Designing an antibody against a Burkholderiales copper-binding protein

This site on a copper-binding protein from Burkholderiales poses a mixed chemical problem. Its strands display arginines and a glutamate alongside methionines, valines and threonines. A binder must compensate charged groups for the water they lose while fitting closely against the nonpolar surface nearby.

The target sequence, possibly one domain of the protein: MTEDLAEGEIRRIDASTGRVTIRHGVIKSLDMPPMTMVFHAAEPGLLSGLKVGDKVRFAAEQQQGKFIVTRIVSMP

The starting antibody Fv: VH: EVQLVESGGGLVQPGGSLRLSCAASGFTISDYPIHWVRQAPGKGLEWVAEFLPDDDVAYYADSVKGRFTISADTSKNTAYLQMNSLRAEDTAVYYCAREFSFELGGIIQSALDYWGQGTLVTVSS VL: DIQMTQSPSSLSASVGDRVTITCRASQSISGNLAWYQQKPGKAPKLLIYSASRLQSGVPSRFSGSRSGTDFTLTISSLQPEDFATYYCQQSAADPWTFGQGTKVEIK

Co-folded model of the target and the binder:
């Protein structure tokens, strides 16, 4: 189990397609510098309760050429 | 015929306040992030703030955070920059600009495609 | 903050010359770089976005390229109307930052 979550801020949510755009810091698991990326939610409902402007911590993977958010939580 | 027109600049004393307007035409302001960029006389460009009018979410450069506030009136298709506690170093031409963005390989690419002609703010005794 | 370092600070060239301006990012910005032209007393105008994509209405003598964190703006045959200051800008990370500018003067 890794505890190394990335940090970011929600720029857009498209709940109908399960996509979220995050302006993020470093994502160590992907060797990814800060940028703004589109992620696909790994499960239905993962994005529930999030809104544009929320600061978040999240885990991400790359699968079949897509970036997947597997865990995402709001930061206080 | 996308246009942005800034207004409200002028001479103000240190510690004073001023409100700039950015009137948009040829597009709906709530559909695009709006940025403020300033340029001190004889100097380069400095990013000041970004505003997402549809979401009422704003981001500010550290140099202005706590002193400047963005708002919008979508019925007038206009964004505003409220500048408080002004300092001499805030003297600049202030531009508003529209952001466009697109996805390339899962990564958002962005730029400022339309700019207003700017409005001069002078902070001086 | 990502620092954008332009060079040269200024240059003089003749009409018809090939002009190159470089911009280096202090970290990876994944091609998220724009070039702007600014004439005296005027607002900046977008020339190139996403490192190499030409904005609509911009003459084809302008082009952009990338090698890692090094970016180049090229004017293949300088015209009298190209006298201006050019800025690069990264939009990869907060805060967005500009290079310090390159002034191009035509003899």
């Amino acid at each position: 189990m890794t505890e190394d979550l990335a940090e970011g801020e929600i720029r857009r949510i498209d709940a109908s397609t399960g996509r979220v755009t995050i302006r993020h810091g470093v994502i160590k698991s992907l060797d990814m510098p800060p940028m703004t990326m589109v992620f696909h939610a790994a499960e239905p409902g993962l994005l529930s309760g999030l809104k544009v402007g929320d600061k978040v911590r999240f885990a991400a993977e790359q699968q079949q050429g897509k970036f997947i958010v597997t865990r995402i939580v709001s930061m206080p | 015929e996308v246009q942005l027109v800034e207004s409200g600049g002028g001479l103000v004393q240190p510690g004073g306040s001023l409100r700039l307007s950015c009137a948009a035409s040829g597009f709906t302001i709530s559909d695009y992030p709006i940025h403020w960029v300033r340029q001190a006389p004889g100097k380069g460009l400095e990013w000041v703030a970004e505003f997402l009018p549809d979401d009422d979410v704003a981001y500010y450069a550290d140099s202005v955070k706590g002193r400047f506030t963005i708002s919008a009136d979508t019925s007038k298709n206009t964004a505003y920059l409220q500048m408080n506690s002004l300092r001499a170093e805030d003297t600049a031409v202030y531009y508003c600009a529209r952001e466009f963005s697109f996805e390339l390989g899962g990564i958002i690419q962005s730029a400022l495609d339309y700019w207003g002609q700017g409005t001069l703010v002078t902070v001086s005794s | 903050d990502i620092q954008m370092t332009q060079s040269p600070s200024s240059l003089s060239a003749s009409v018809g010359d090939r002009v190159t301006i470089t911009c280096r990012a202090s970290q990876s910005i994944s091609g998220n770089l724009a070039w702007y032209q600014q004439k005296p007393g005027k607002a900046p105008k977008l020339l190139i976005y996403s490192a190499s994509r030409l904005q609509s209405g911009v003459p084809s003598r302008f082009s952009g390229s990338r090698s890692g964190t090094d970016f180049t703006l090229t004017i293949s045959s300088l015209q009298p109307e190209d006298f201006a200051t050019y800025y690069c800008q990264q939009s990869a990370a907060d805060p967005w930052t500009f290079g310090q500018g390159t002034k191009v003067e035509i003899k």

None of these antibodies has been made or assayed, so all structures and binding outcomes are predictions. H: and L: mark heavy-chain and light-chain residues, and target residues have no prefix. Numbering is sequential along each chain, without an antibody numbering scheme.

In the starting model, H:E50, H:E99 and L:D94 form salt bridges with the target's R11, R23 or both, while CDR-H3 makes backbone hydrogen bonds with T36 and V38. Each step makes one replacement in the template, meaning the best design so far.

1. Problem: Determine whether predicted binding rises after H:D55P. Solution: No, it falls. This CDR-H2 position rests against V52 as either aspartate or proline, so the contacts don't explain the drop. Proline's ring may restrict the loop's backbone unfavorably.

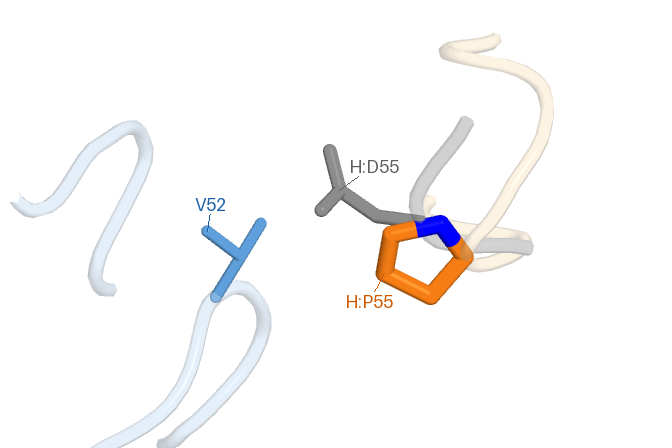
H:D55P near V52, with the old side chain gray, the new one orange and target residues blue. The close-ups each come from a single predicted structure, whose polar contacts are dashed; a bond that most other predictions lack is treated as absent in the text.

2. Problem: Is the H:E103W variant predicted to hold the target more tightly? Solution: Seemingly not; its grip loosens sharply. The CDR-H3 glutamate lies against V38, whereas the tryptophan variant cannot be placed reliably. The large ring may not fit, or the negative charge may matter.

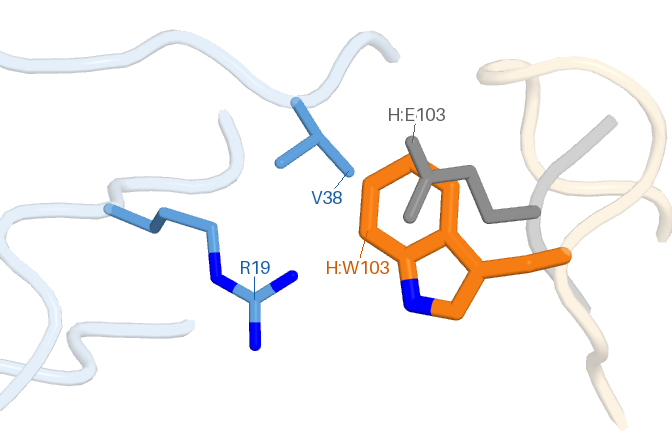
H:E103W laid onto the template's pose, with R19 and V38.

3. Problem: Is modelled binding gained or reduced with L:A93N? Solution: Neither; it's about the same. Alanine in CDR-L3 only grazes P34, and asparagine settles against it. The added contact brings no evident benefit, so the template keeps alanine.

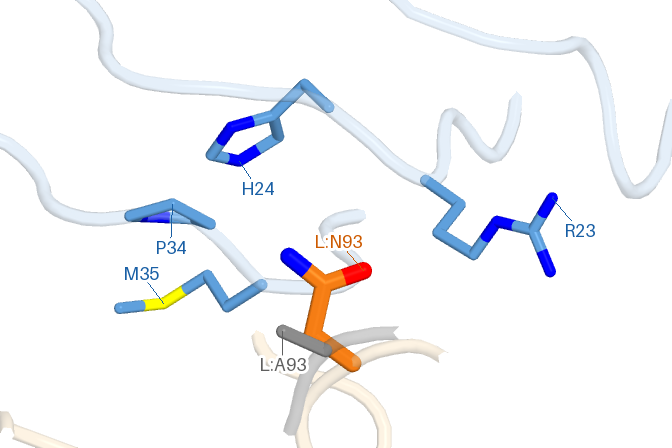
L:A93N with the target's R23, H24, P34 and M35.

4. Problem: Determine whether computed binding rises after H:D55Y. Solution: No, it drops. Tyrosine preserves the aspartate's contact with V52, but elsewhere H:E99 loses its salt bridge to R11. With proline also faring worse, this loop position seems to prefer something about aspartate beyond its touching V52.

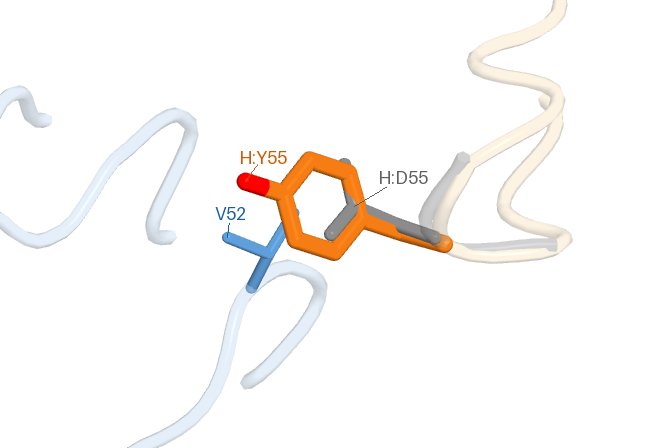
H:D55Y beside the target's V52.

5. Problem: Is the H:L52T variant expected to grip more tightly? Solution: Seemingly not; its hold weakens. Leucine in CDR-H2 leans on R11, which the shorter threonine hardly reaches. H:V57 also loses contact with V52 and G53, and the H:E99 bridge to R11 disappears, suggesting that leucine helps seat its neighbors.

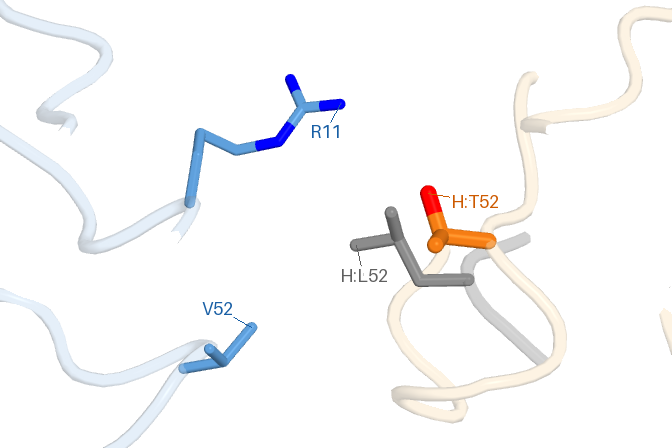
H:L52T with the target's R11 and V52.

6. Problem: Is predicted binding gained or reduced with H:I108N? Solution: Greatly reduced. This CDR-H3 isoleucine nestles against T21, T36 and V38 while its backbone hydrogen-bonds to that of T36. With asparagine, no dependable binding arrangement emerges. A polar amide is probably a poor cover for this methyl-rich patch.

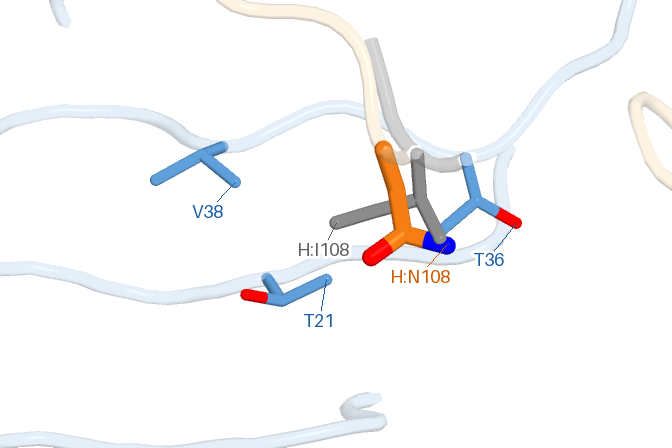
H:I108N with the target's T21, T36 and V38.

7. Problem: Determine whether modelled binding rises after H:G105N. Solution: No, it stays flat. Both residues merely brush F67, so this CDR-H3 position appears to have room for a side chain without profiting from this one. Glycine stays.

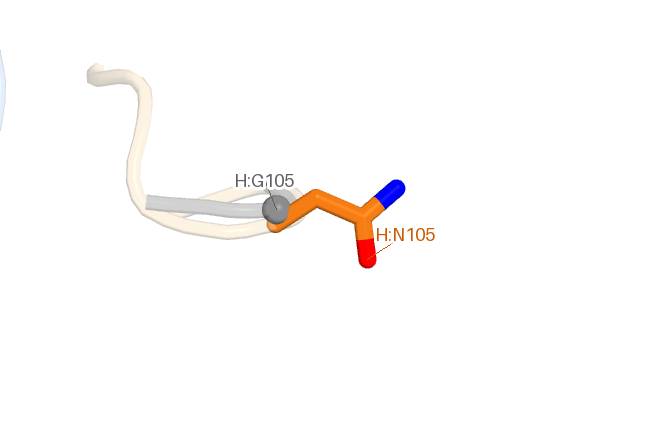
H:G105N, with no target residue near enough to draw.

8. Problem: Does the L:S28V variant hold on more tightly in the prediction? Solution: Seemingly not; its grip stays similar. Serine and valine in CDR-L1 both sit against the target's loop residue P33. Extra nonpolar surface apparently adds little here, and the starting design remains the template.

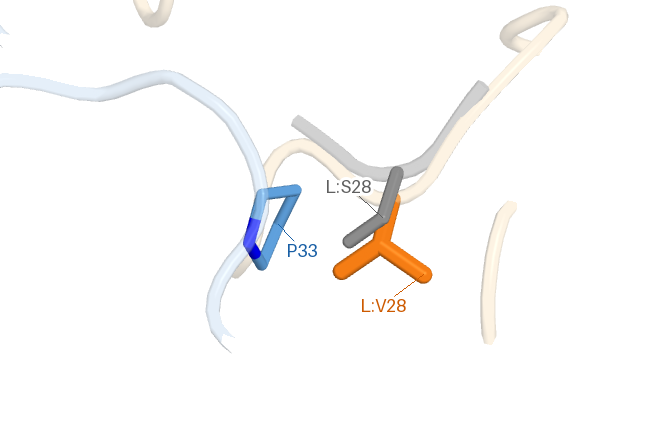
L:S28V beside the target's P33.

9. Problem: Is computed binding gained or reduced with H:Y59R? Solution: Gained, and the replacement enters the template. The CDR-H2 tyrosine touches and hydrogen-bonds to E9. Arginine instead lies against R23, with its positive charge close to both R11 and R23. That would ordinarily be repulsive, so these contacts don't readily explain the gain.

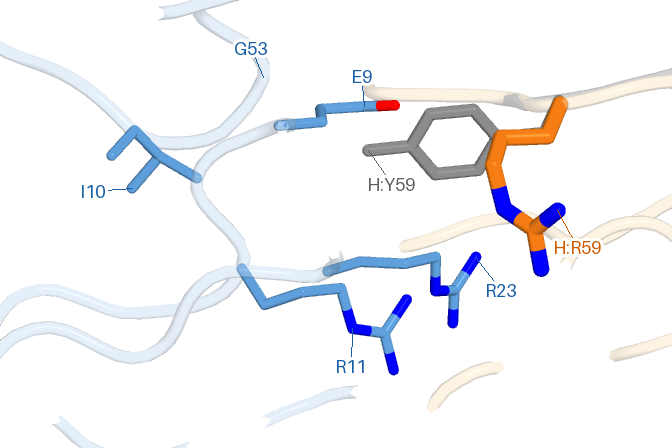
H:Y59R among the target's E9, I10, R11, R23 and G53.

10. Problem: Determine whether predicted binding rises after H:E103R. Solution: No, it falls steeply. In the current template, the glutamate forms a salt bridge with R19 as well as touching V38. The arginine variant has no trustworthy placement. Repulsion from R19 is plausible, and since tryptophan also does badly, the acid itself probably matters.

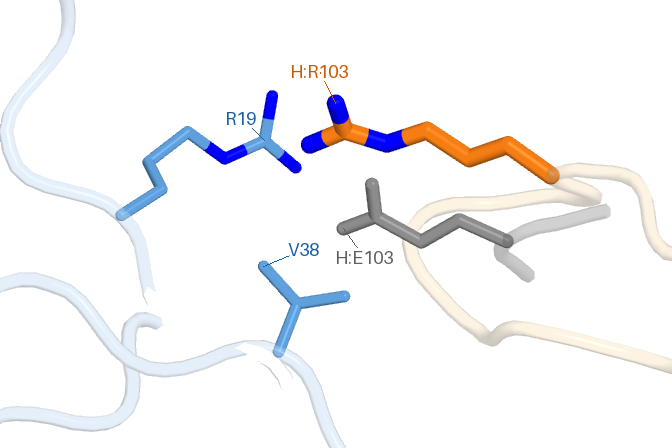
H:E103R overlaid on the template's pose, with R19 and V38.

11. Problem: Is the H:D54K variant predicted to hold on more tightly? Solution: Seemingly yes, and it becomes the template. Neither aspartate nor lysine at this CDR-H2 position makes a lasting target contact, so the cause is unclear. Reversing a charge in a run of three aspartates might ease repulsion within the loop.

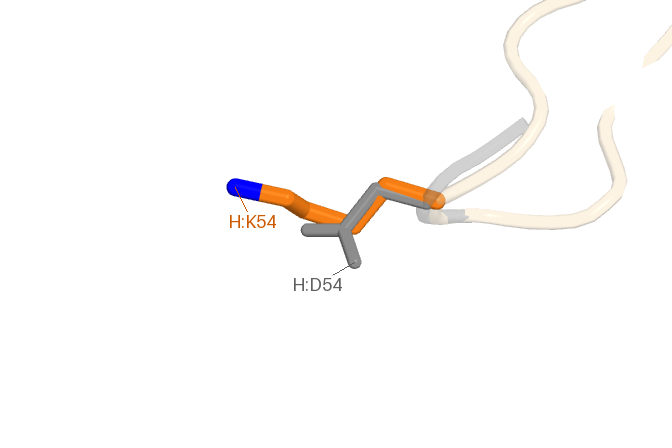
H:D54K, with no target residue close enough to show.

12. Problem: Is modelled binding gained or reduced with L:D94N? Solution: Gained, so asparagine is carried forward. This CDR-L3 aspartate, bridged to R23 in the starting design, scarcely meets it in the current template. Asparagine fits against R23, while H:R59 gains a salt bridge to E9 and a hydrogen bond to the G53 backbone. The benefit may come from that wider rearrangement.

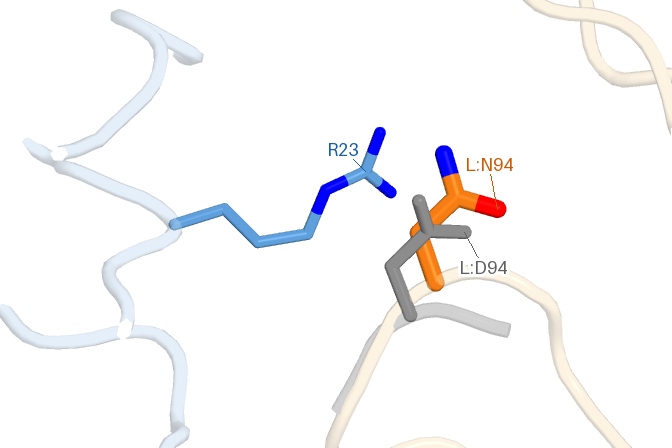
L:D94N beside the target's R23.

13. Problem: Determine whether computed binding rises after H:S110Q. Solution: No, it stays about level. Serine in CDR-H3 has no stable target contact. Glutamine just reaches T36, while H:I108 loses touch with T21. Any effects seem small or offsetting, and serine stays.

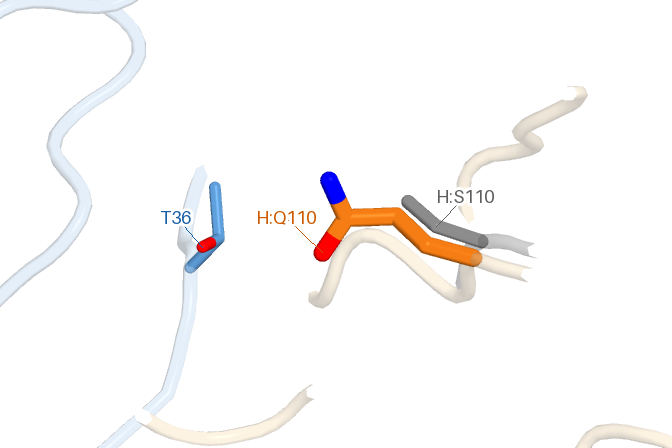
H:S110Q near the target's T36.

14. Problem: Is the L:S91T variant expected to hold the target more firmly? Solution: Seemingly not; its grip is much the same. Neither residue at this CDR-L3 position consistently meets the target, so the added methyl group presumably has little to offer. The template is unchanged.

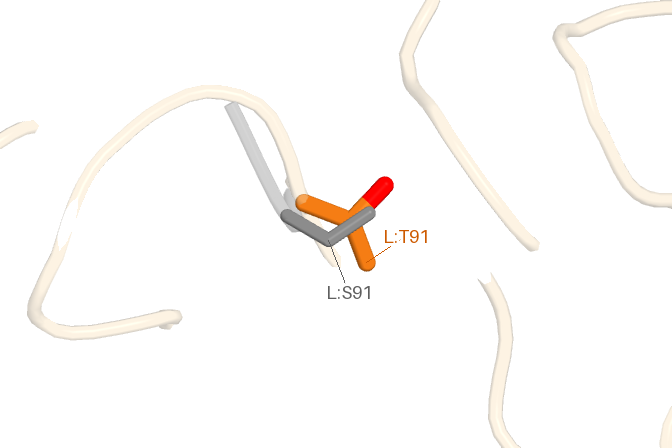
L:S91T, with no target residue within drawing range.

15. Problem: Is predicted binding gained or reduced with H:G106I? Solution: Reduced. Isoleucine keeps the glycine's backbone hydrogen bond with V38 and adds contacts with M37 and F67, while L:A92 meets P34. However, H:E103 loses both R19 and V38, and H:I108 loses T21. The added bulk seems to shift CDR-H3 away from more valuable interactions.

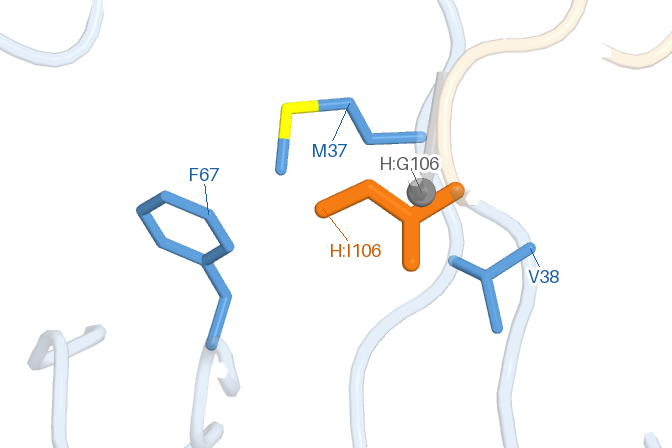
H:G106I with the target's M37, V38 and F67.

16. Problem: Determine whether modelled binding rises after H:I108S. Solution: No, it plunges. Serine retains the backbone hydrogen bond and contact with T36 but gives up the isoleucine's reach to T21 and V38. Together with the asparagine result, this suggests that backbone pairing needs the support of a sizeable nonpolar side chain.

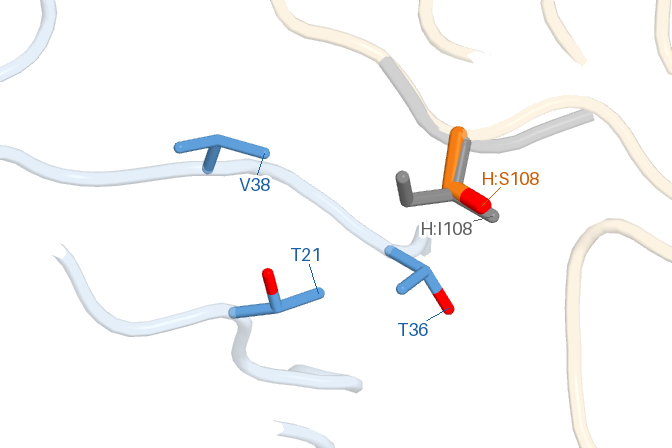
H:I108S with the target's T21, T36 and V38.

17. Problem: Does the H:R59Y variant hold on more tightly in the prediction? Solution: Seemingly not; its grip loosens. The restored tyrosine touches E9 but lacks the arginine's salt bridge to it and hydrogen bond to G53, and H:V57 loses V52. Those polar links appear to outweigh the arginine's closeness to R23, and it stays.

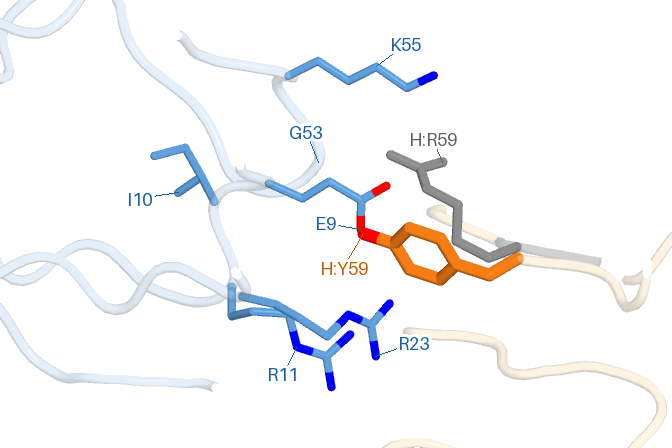
H:R59Y among the target's E9, I10, R11, R23, G53 and K55.

The best design carries H:Y59R/H:D54K/L:D94N. It is predicted to bind far better than the starting antibody, and its interface is modelled with confidence.

Its sequence: VH: EVQLVESGGGLVQPGGSLRLSCAASGFTISDYPIHWVRQAPGKGLEWVAEFLPKDDVARYADSVKGRFTISADTSKNTAYLQMNSLRAEDTAVYYCAREFSFELGGIIQSALDYWGQGTLVTVSS VL: DIQMTQSPSSLSASVGDRVTITCRASQSISGNLAWYQQKPGKAPKLLIYSASRLQSGVPSRFSGSRSGTDFTLTISSLQPEDFATYYCQQSAANPWTFGQGTKVEIK

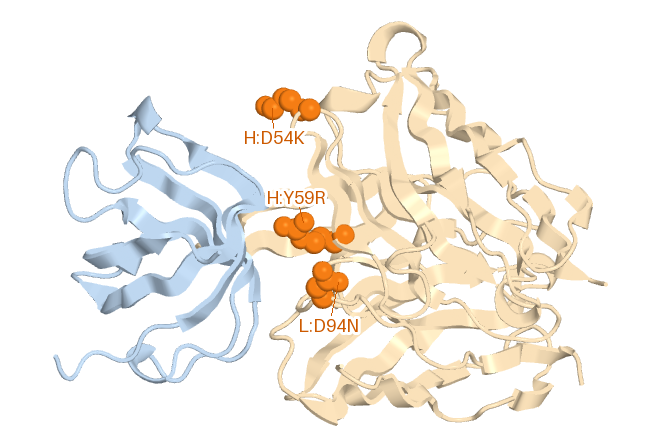
The whole final complex, with the target pale blue, the binder pale orange and side chains that differ from the start as orange spheres.

What does this target want from a binder? The predictions favor a CDR-H3 that pairs with the backbone of T36 and V38. It does best with nonpolar isoleucine at H:108 covering T21, T36 and V38, acidic glutamate at H:103 facing R19, and compact glycine at H:106. H:I107 rests on M35, though no step tests it.

Around the charged patch, the predictions favor a mixture of side chains. H:E50, also untested, bridges R11 and R23, leucine at H:52 supports R11, and arginine at H:59 reaches E9 and G53. Neutral asparagine is preferred to aspartate at L:94, even beside R23. Lysine is favored at H:54 without a steady contact, while neighboring H:55 does best as aspartate.

The replacements tried at L:28, L:91, L:93, H:105 and H:110 make little predicted difference. The changes to avoid most are a small polar residue at H:108 and a bulky aromatic or positive one at H:103. Bulk at H:106, threonine at H:52, and proline or tyrosine at H:55 carry smaller but clear predicted costs.